The binder covered a largely helical face of the DUF6877 domain-containing protein from Enterococcus, where a strip of leucine, isoleucine and valine side chains was bordered by polar, often acidic residues. The starting design, a 77-residue minibinder, laid two helices across this surface.

Target sequence: MVLLKQKNEERDYVLAIDEINNLLSSYDFPLEVLEDVTHRLECCKEESYVKQQLRYLNNMVNAGFASLKSKKSSRN

Starting binder sequence: MSEEEKEFIIIRILIRLLLQVIQIYKRRKKRNGDKEIPPSLRRLLKKIFKLIYSIIFNSPLDDEEVDALIDAIFEIP

Here is the predicted structure of the unmutated complex.
């Protein structure tokens, strides 16, 4: 059970990374947001910190600070 | 997860950040008619390039090398 728990946490980390990449691919974020994420990733790469970046980016989208890239010429 | 695996996964995010900052750079340059790049934007580009390079090669680029790369990439058009 302990080994299965560790494997689930690593899977959650990979999923958080994939969601961050999806957000960055789908939305244009303000320069200040991009700068903050870059600085935070420079300082720490731990799973809890990466999940915090995902939450931060979602908050920016929900607050209306990010523009959806999707147009008729967009490639998904 | 090993530190190497974490670093490789982080590079994926850094590349997406780089692409979006490059898009901002190109929009600013197009809008401003070849005026100089804002220092904060150039500084961020340099930081992302340095981070990616340091992870891949385990070696730092100095500021002169990064400045030359940015100038070569964005002065051609």
């Amino acid at each position: 059970m302990v080994l299965l728990k560790q494997k689930n946490e690593e899977r959650d980390y990979v999923l958080a990374i994939d969601e961050i990449n999806n957000l960055l691919s789908s939305y244009d974020f303000p320069l200040e947001v991009l700068e903050d994420v870059t600085h935070r990733l420079e300082c720490c790469k731990e799973e809890s910190y990466v999940k915090q970046q995902l939450r931060y980016l979602n908050n920016m989208v929900n607050a209306g600070f990010a523009s959806l890239k999707s147009k008729k010429s967009s490639r998904n | 997860m090993s530190e190497e695996e974490k670093e490789f996964i982080i590079i994926r995010i850094l590349i997406r950040l780089l692409l979006q900052v490059i898009q901002i750079y190109k929009r600013r340059k197009k809008r401003n008619g070849d005026k100089e790049i804002p220092p904060s934007l150039r500084r961020l580009l340099k930081k992302i390039f340095k981070l990616i390079y340091s992870i891949i090669f385990n070696s730092p680029l100095d500021d002169e090398e990064v400045d030359a790369l940015i100038d070569a990439i964005f002065e051609i058009p």

All structures were predictions, and every change in binding was estimated from them by a computational model rather than measured. Each step made replacements in the working design, the best binder so far, and was compared with it.

## Step 1: I13→V/Q20→S

On the binder's first helix, I13 rested against target I17, I20 and L41, while Q20 hydrogen-bonded to the target backbone at L24, Y27 and F29 and touched D28 and L34. The pair of replacements was predicted to strengthen binding and was kept.

V13 held the same partners, whereas S20 retained only target L34. Smaller side chains may have let the helix settle better, since binder K6, R12 and R16 gained contacts, but neither replacement was tested alone.

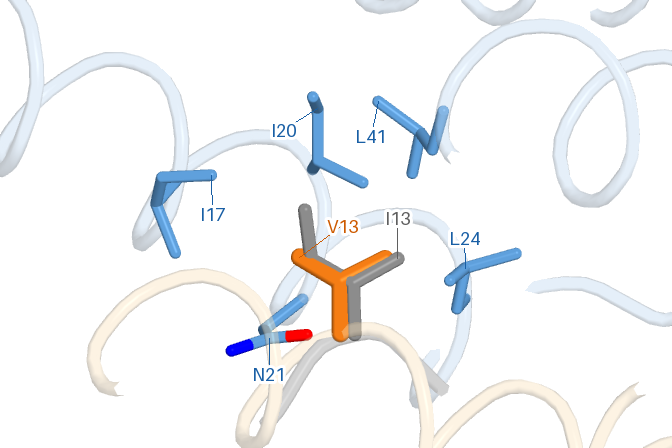
Binder I13→V near target I17, I20 and L41, with the old side chain gray, the new one orange and target residues blue. In every panel, a dashed line is a polar contact in that particular model; some don't hold up in repeat predictions, and the text doesn't count them.

## Step 2: S40→D/L61→M

Binder S40, on the second helix, grazed target L31, and loop residue L61 had no lasting partner. Predicted binding was about the same, so the working design stood. D40 leaned on target L31 and M61 stayed out of contact. Two contacts gained in step 1 disappeared, perhaps offsetting any benefit.

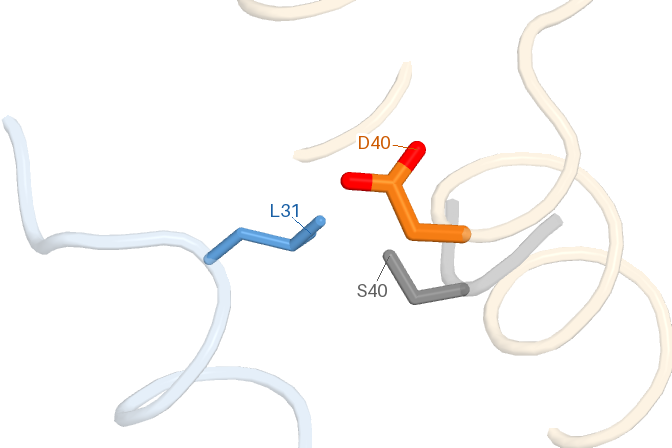
Binder S40→D beside target L31.

## Step 3: I9→M/R28→H/I48→L

In the first helix, I9 lay against target Y13 and I17, and R28 skimmed target L31. In the second, I48 only brushed target T38. This combination was predicted to stabilize the complex and became the working design.

M9 added target V14, L48 settled against target T38, and H28 made no regular contact. Fuller nonpolar packing by both helices was a plausible cause.

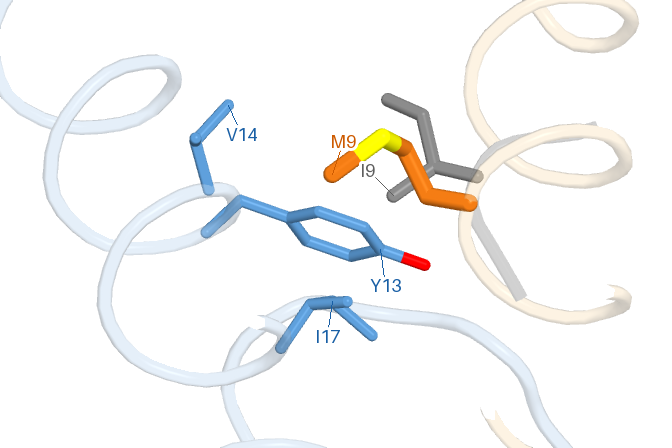
Binder I9→M with target Y13, V14 and I17.

## Step 4: V13→F/L51→V

Binder V13 sat among target I17, I20 and L41, and second-helix L51 touched target E42. The replacements were predicted to weaken binding greatly and were dropped.

F13 reached target L24 and V37 but left I17, while neighbouring binder L17 lost target L34 and T38. V51 kept its partner. The bulky ring may have disturbed a closely fitted hydrophobic centre.

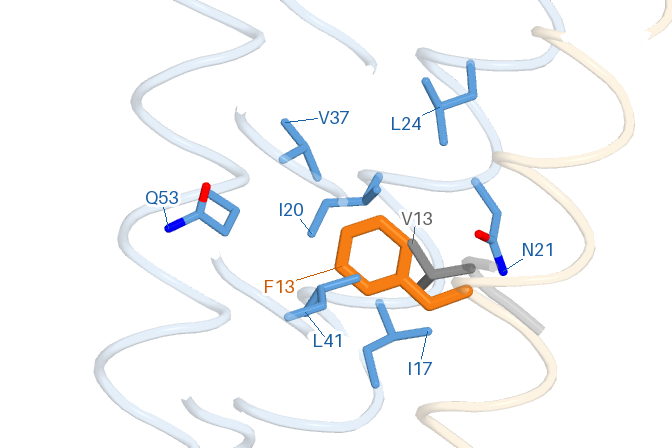
Binder V13→F among target I17, I20, L24, V37 and L41.

## Step 5: I15→T/R16→N

On the first helix, I15 had no consistent target contact, while R16 lay along target N21, L24 and S25. The complex's predicted stability hardly moved, and neither replacement was adopted. N16 hydrogen-bonded to target N21 and still touched L24, so a short polar link apparently compensated for arginine's longer reach.

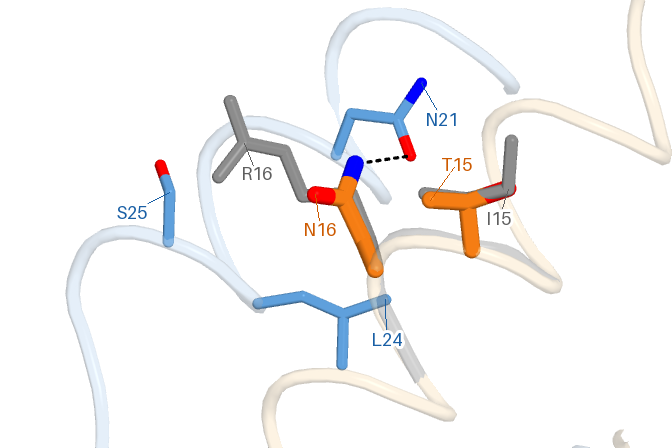
Binder I15→T/R16→N with target N21, L24 and S25.

## Step 6: V21→I/L44→A

Binder V21 and L44, one from each helix, shared target L31 and L34, with L44 also meeting target E35 and T38. Binding was predicted to be essentially unchanged, and the working design stayed.

I21 kept both partners, but A44 reached only target E35. Either the leucine contributed little or the larger isoleucine made up for its loss.

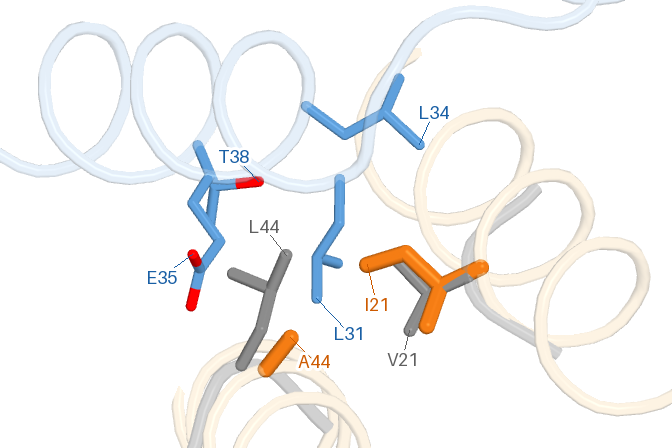
Binder V21→I/L44→A with target L31, L34, E35 and T38.

## Step 7: R12→S/R16→N

First-helix R12 formed a salt bridge with target D18, one turn from where R16 met target N21, L24 and S25. This pair was predicted to leave binding much as it was and was not retained.

Both new side chains hydrogen-bonded to target N21, and binder M9 lost target I17. The salt bridge seemed dispensable, at least with these polar contacts in its place.

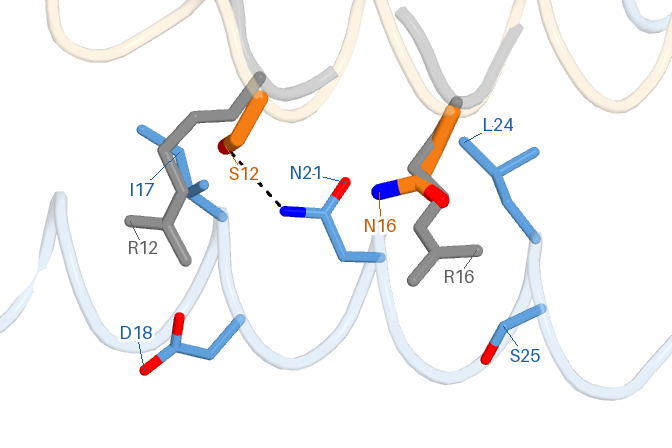
Binder R12→S/R16→N near target D18, N21 and L24.

## Step 8: R16→Q/V21→Y/L41→I/K47→F

Binder R16 contacted target N21, L24 and S25, and V21 met target L31 and L34. On the second helix, L41 touched target L31, while K47 touched target T38 and paired with E42. The set was predicted to destabilize the complex severely and was discarded.

Q16 kept its partners, Y21 added hydrogen bonds to target T38 and the L34 backbone, and I41 scarcely reached target L31. F47 lay against target T38, H39 and E42 without a salt bridge. Binder L17, S20 and L44 each lost packing, so crowding by tyrosine or the missing charge pair may have outweighed the new bonds.

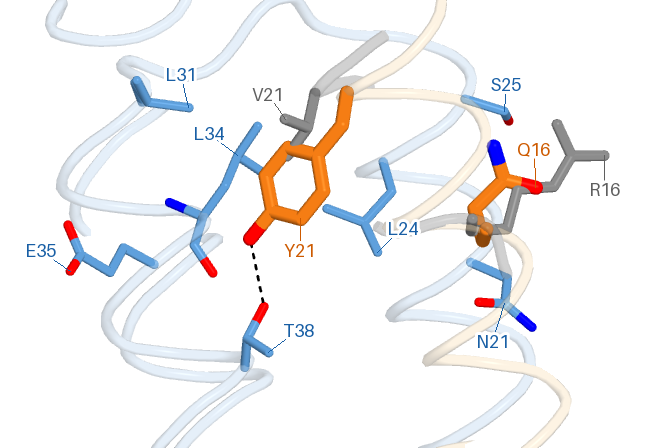
Binder R16→Q/V21→Y with target N21, L24, L31, L34 and T38.

## Step 9: K6→N/R12→K/L17→F

Along the first helix, K6 touched target Y13 and paired with E46, R12 paired with target D18, and L17 nestled among target L24, L34, V37 and T38. Predicted binding weakened sharply, leaving the working design in place.

Both salt bridges vanished, although N6 gained a backbone hydrogen bond with target Y13. K12 merely grazed target N21. F17 kept leucine's partners, but binder V13 lost target L41, suggesting again that a central ring displaced its neighbours.

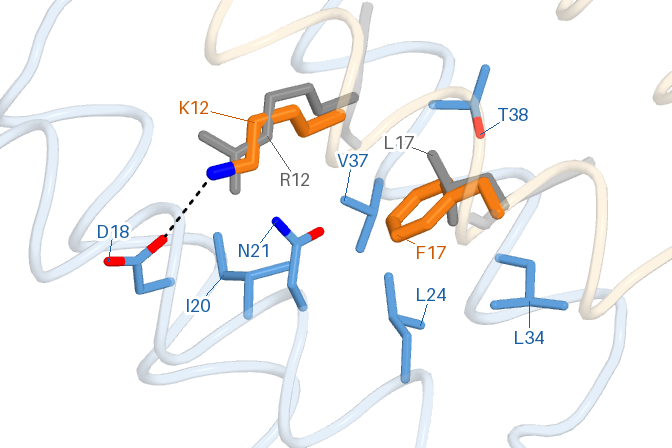
Binder R12→K/L17→F with target D18, L24, L34, V37 and T38.

## Step 10: R12→H/L44→Y/L51→H/I55→H

Binder R12 paired with target D18, L44 spanned target L31, L34, E35 and T38, L51 met target E42, and second-helix I55 had no stable partner. Together the replacements were predicted to weaken binding greatly, and none was kept.

H12 hydrogen-bonded to target N21, H51 stayed on target E42, and H55 remained unengaged. Y44 hydrogen-bonded to target T38 but left both leucines, and binder K47 lost target T38. Alanine had also left those leucines in step 6, so tyrosine's bulk or the histidines were likelier causes.

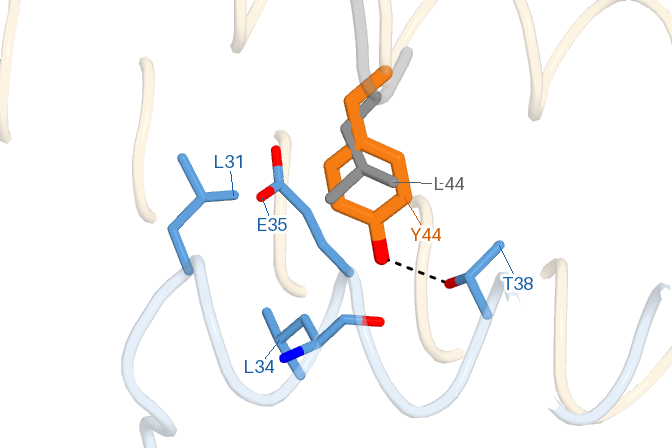
Binder L44→Y with target L31, L34, E35 and T38.

## Step 11: M9→E/R43→K

Binder M9 covered target Y13, V14 and I17, and second-helix R43 formed a salt bridge with target E35. Little change in binding was predicted, so the working design remained. E9 touched only target Y13, and K43 lost the bridge. The contacts did not explain why these losses were tolerated.

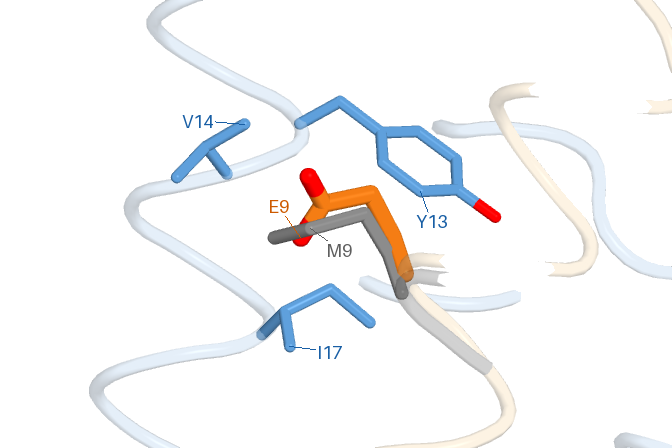
Binder M9→E beside target Y13, V14 and I17.

## Step 12: M1→R/R12→L/I24→L

At the binder's N terminus, M1 lay against target E10 and Y13, with a backbone hydrogen bond to E10. R12 paired with target D18, and first-helix I24 touched target L31. The variant was predicted to destabilize the complex and was set aside.

R1 made no lasting contact, L12 just brushed target N21, and L24 kept target L31. Losing the terminal contacts may have mattered, since the salt bridge had seemed replaceable in step 7.

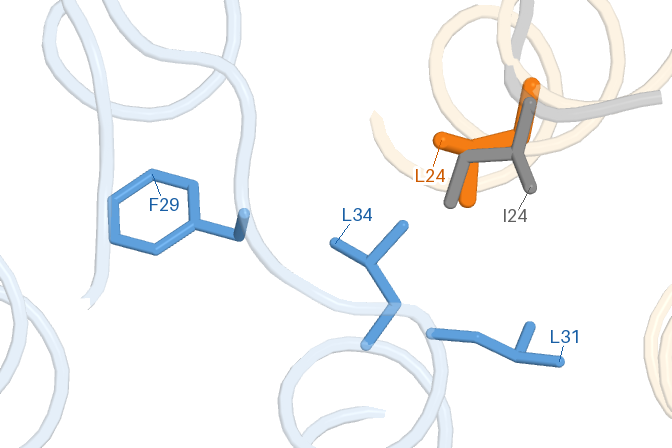
Binder I24→L near target F29, L31 and L34.

## Step 13: R16→T/L17→N/K47→H/L48→G

Binder R16 lay along target N21, L24 and S25, and L17 sat in the hydrophobic centre. K47 and L48 both touched target T38, with K47 also bridging to E42. These replacements were predicted to weaken binding drastically and were rejected.

The binder adopted a different pose. N17 met target I17 and N21, H47 met target N22, T16 skimmed target L41, E42 and K45, and G48 had no partner. Removing two leucines probably undermined the hydrophobic fit, and glycine may also have loosened the second helix.

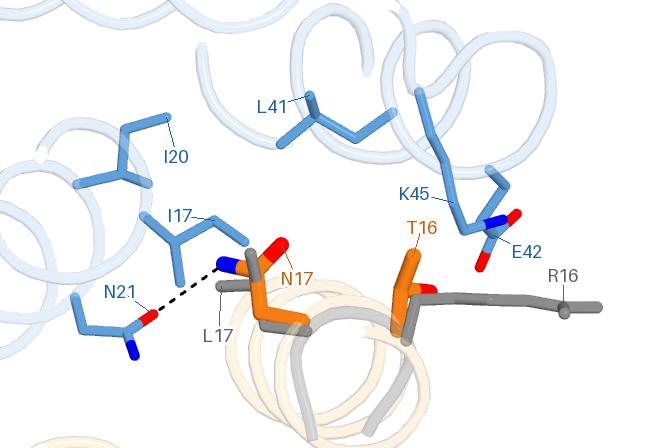
Binder R16→T/L17→N near target I17, N21, L41, E42 and K45, with the old binder laid onto the new pose.

## Step 14: M9→Y/R16→N/L41→I/L51→M

Binder M9 touched target Y13, V14 and I17, and R16 touched target N21, L24 and S25. Binder L41 and L51 met target L31 and E42, respectively. The combination was predicted to strengthen binding and was carried forward.

Y9 rested on target V14 and I17, N16 hydrogen-bonded to target N21, and I41 and M51 kept their partners. Binder K47 gained packing against target E42. The aromatic ring or the flexible methionine may have improved the fit, though no replacement could be credited alone.

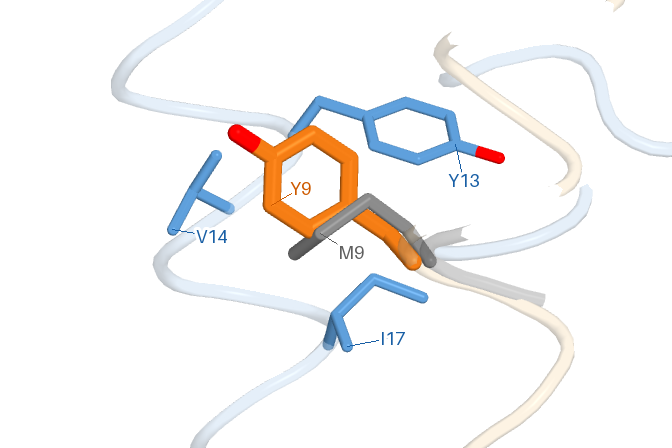
Binder M9→Y with target Y13, V14 and I17.

## Step 15: M1→R/I10→V

Binder M1 contacted target E10 and Y13, and first-helix I10 leaned on target K45. Binding was predicted to weaken, so the pair was dropped.

V10 kept its partner, but R1 disengaged and binder I41 lost target L31. The echo of step 12 suggested that arginine suited the terminus poorly.

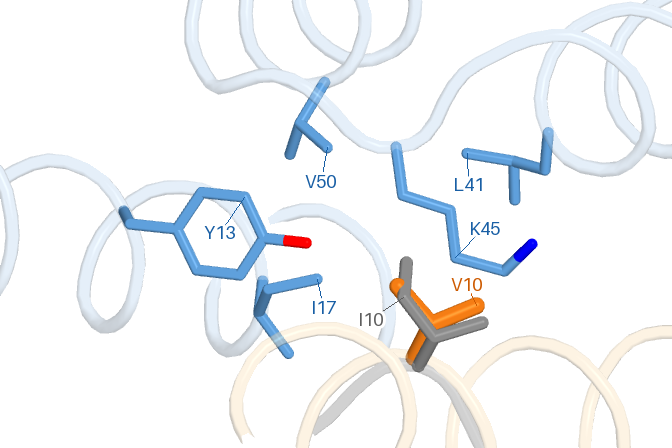
Binder I10→V near target Y13, I17, L41 and K45.

## Step 16: M1→F/K6→R/E7→M/Y9→E

Binder M1 touched target E10 and Y13, K6 met target Y13, K45 and E46, E7 touched target K45, and Y9 covered target V14 and I17. The set was predicted to destabilize the complex and was not adopted.

F1 added target V14 and a backbone hydrogen bond to E10, while R6 and M7 preserved their contacts. E9 exchanged target V14 for Y13. Giving up the ring for a charge may have been costly, although glutamate had been tolerated in place of methionine in step 11.

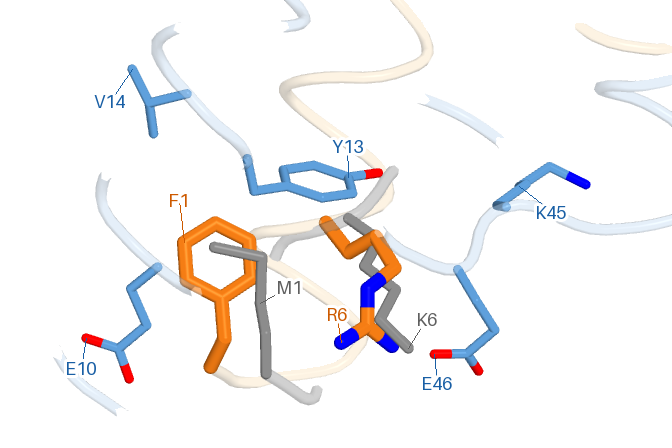
Binder M1→F/K6→R with target E10, Y13, V14, K45 and E46.

## Step 17: Y9→N/Q23→R/I41→W

Binder Y9 lay on target V14 and I17, first-helix Q23 hydrogen-bonded to target K69, and I41 touched target L31. A large weakening of binding was predicted, and the working design was retained.

N9 traded target V14 for Y13. R23 formed a salt bridge with target D28 but approached the positively charged K69. W41 kept target L31, while binder R43 lost its bridge to target E35. Repulsion, tryptophan's bulk and the lost tyrosine could each have contributed.

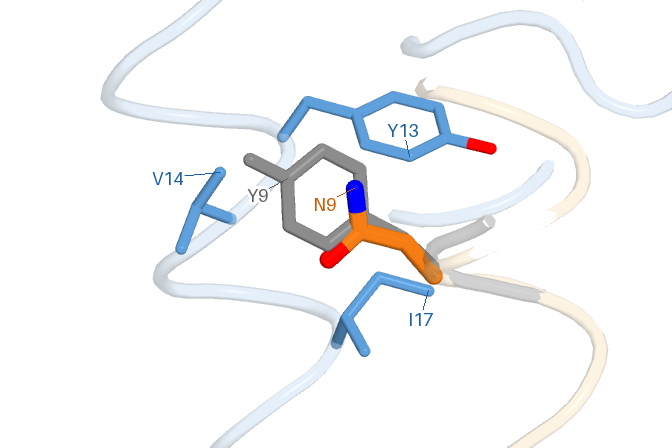
Binder Y9→N beside target Y13, V14 and I17.

## The final design

The best design came from step 14 and was predicted to bind far more strongly than the start. It carried I9→Y/I13→V/R16→N/Q20→S/R28→H/L41→I/I48→L/L51→M, and its interface was modelled with confidence.

Final binder sequence: MSEEEKEFYIIRVLINLLLSVIQIYKRHKKRNGDKEIPPSIRRLLKKLFKMIYSIIFNSPLDDEEVDALIDAIFEIP

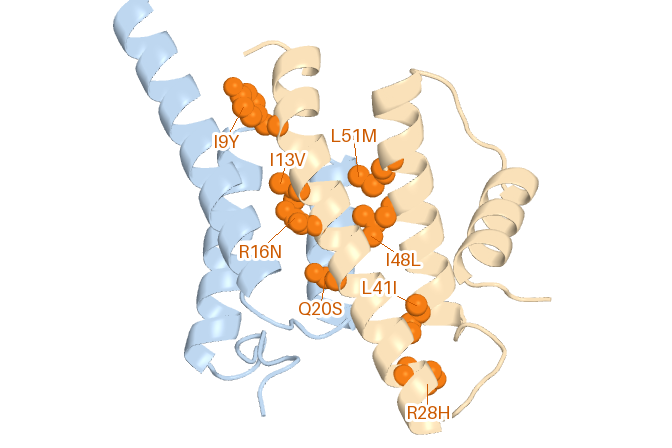
The final complex, with the target pale blue, the binder pale orange and side chains that differ from the start as orange spheres.

## What the target wanted

The predictions favored modest aliphatic side chains at the centre, with binder V13 against target I17 and I20, and binder L17 against target L24, L34, V37 and T38. Around them, they favored a nonpolar residue at binder position 1, tyrosine at 9, a small residue at 20, and aliphatic residues at 21, 24, 41 and 48 facing target L31, L34 and T38. Arginine or asparagine served at binder position 16, and the best design kept binder K6 and K47 paired with target E46 and E42, with M51 also meeting E42.

Because replacements always came in groups, these preferences remained inferences. On that basis, the predictions argued against aromatic bulk at binder positions 13, 17, 21, 41 and 44, arginine at position 1, and exchanging the leucines at 17 and 48 for a polar residue and glycine.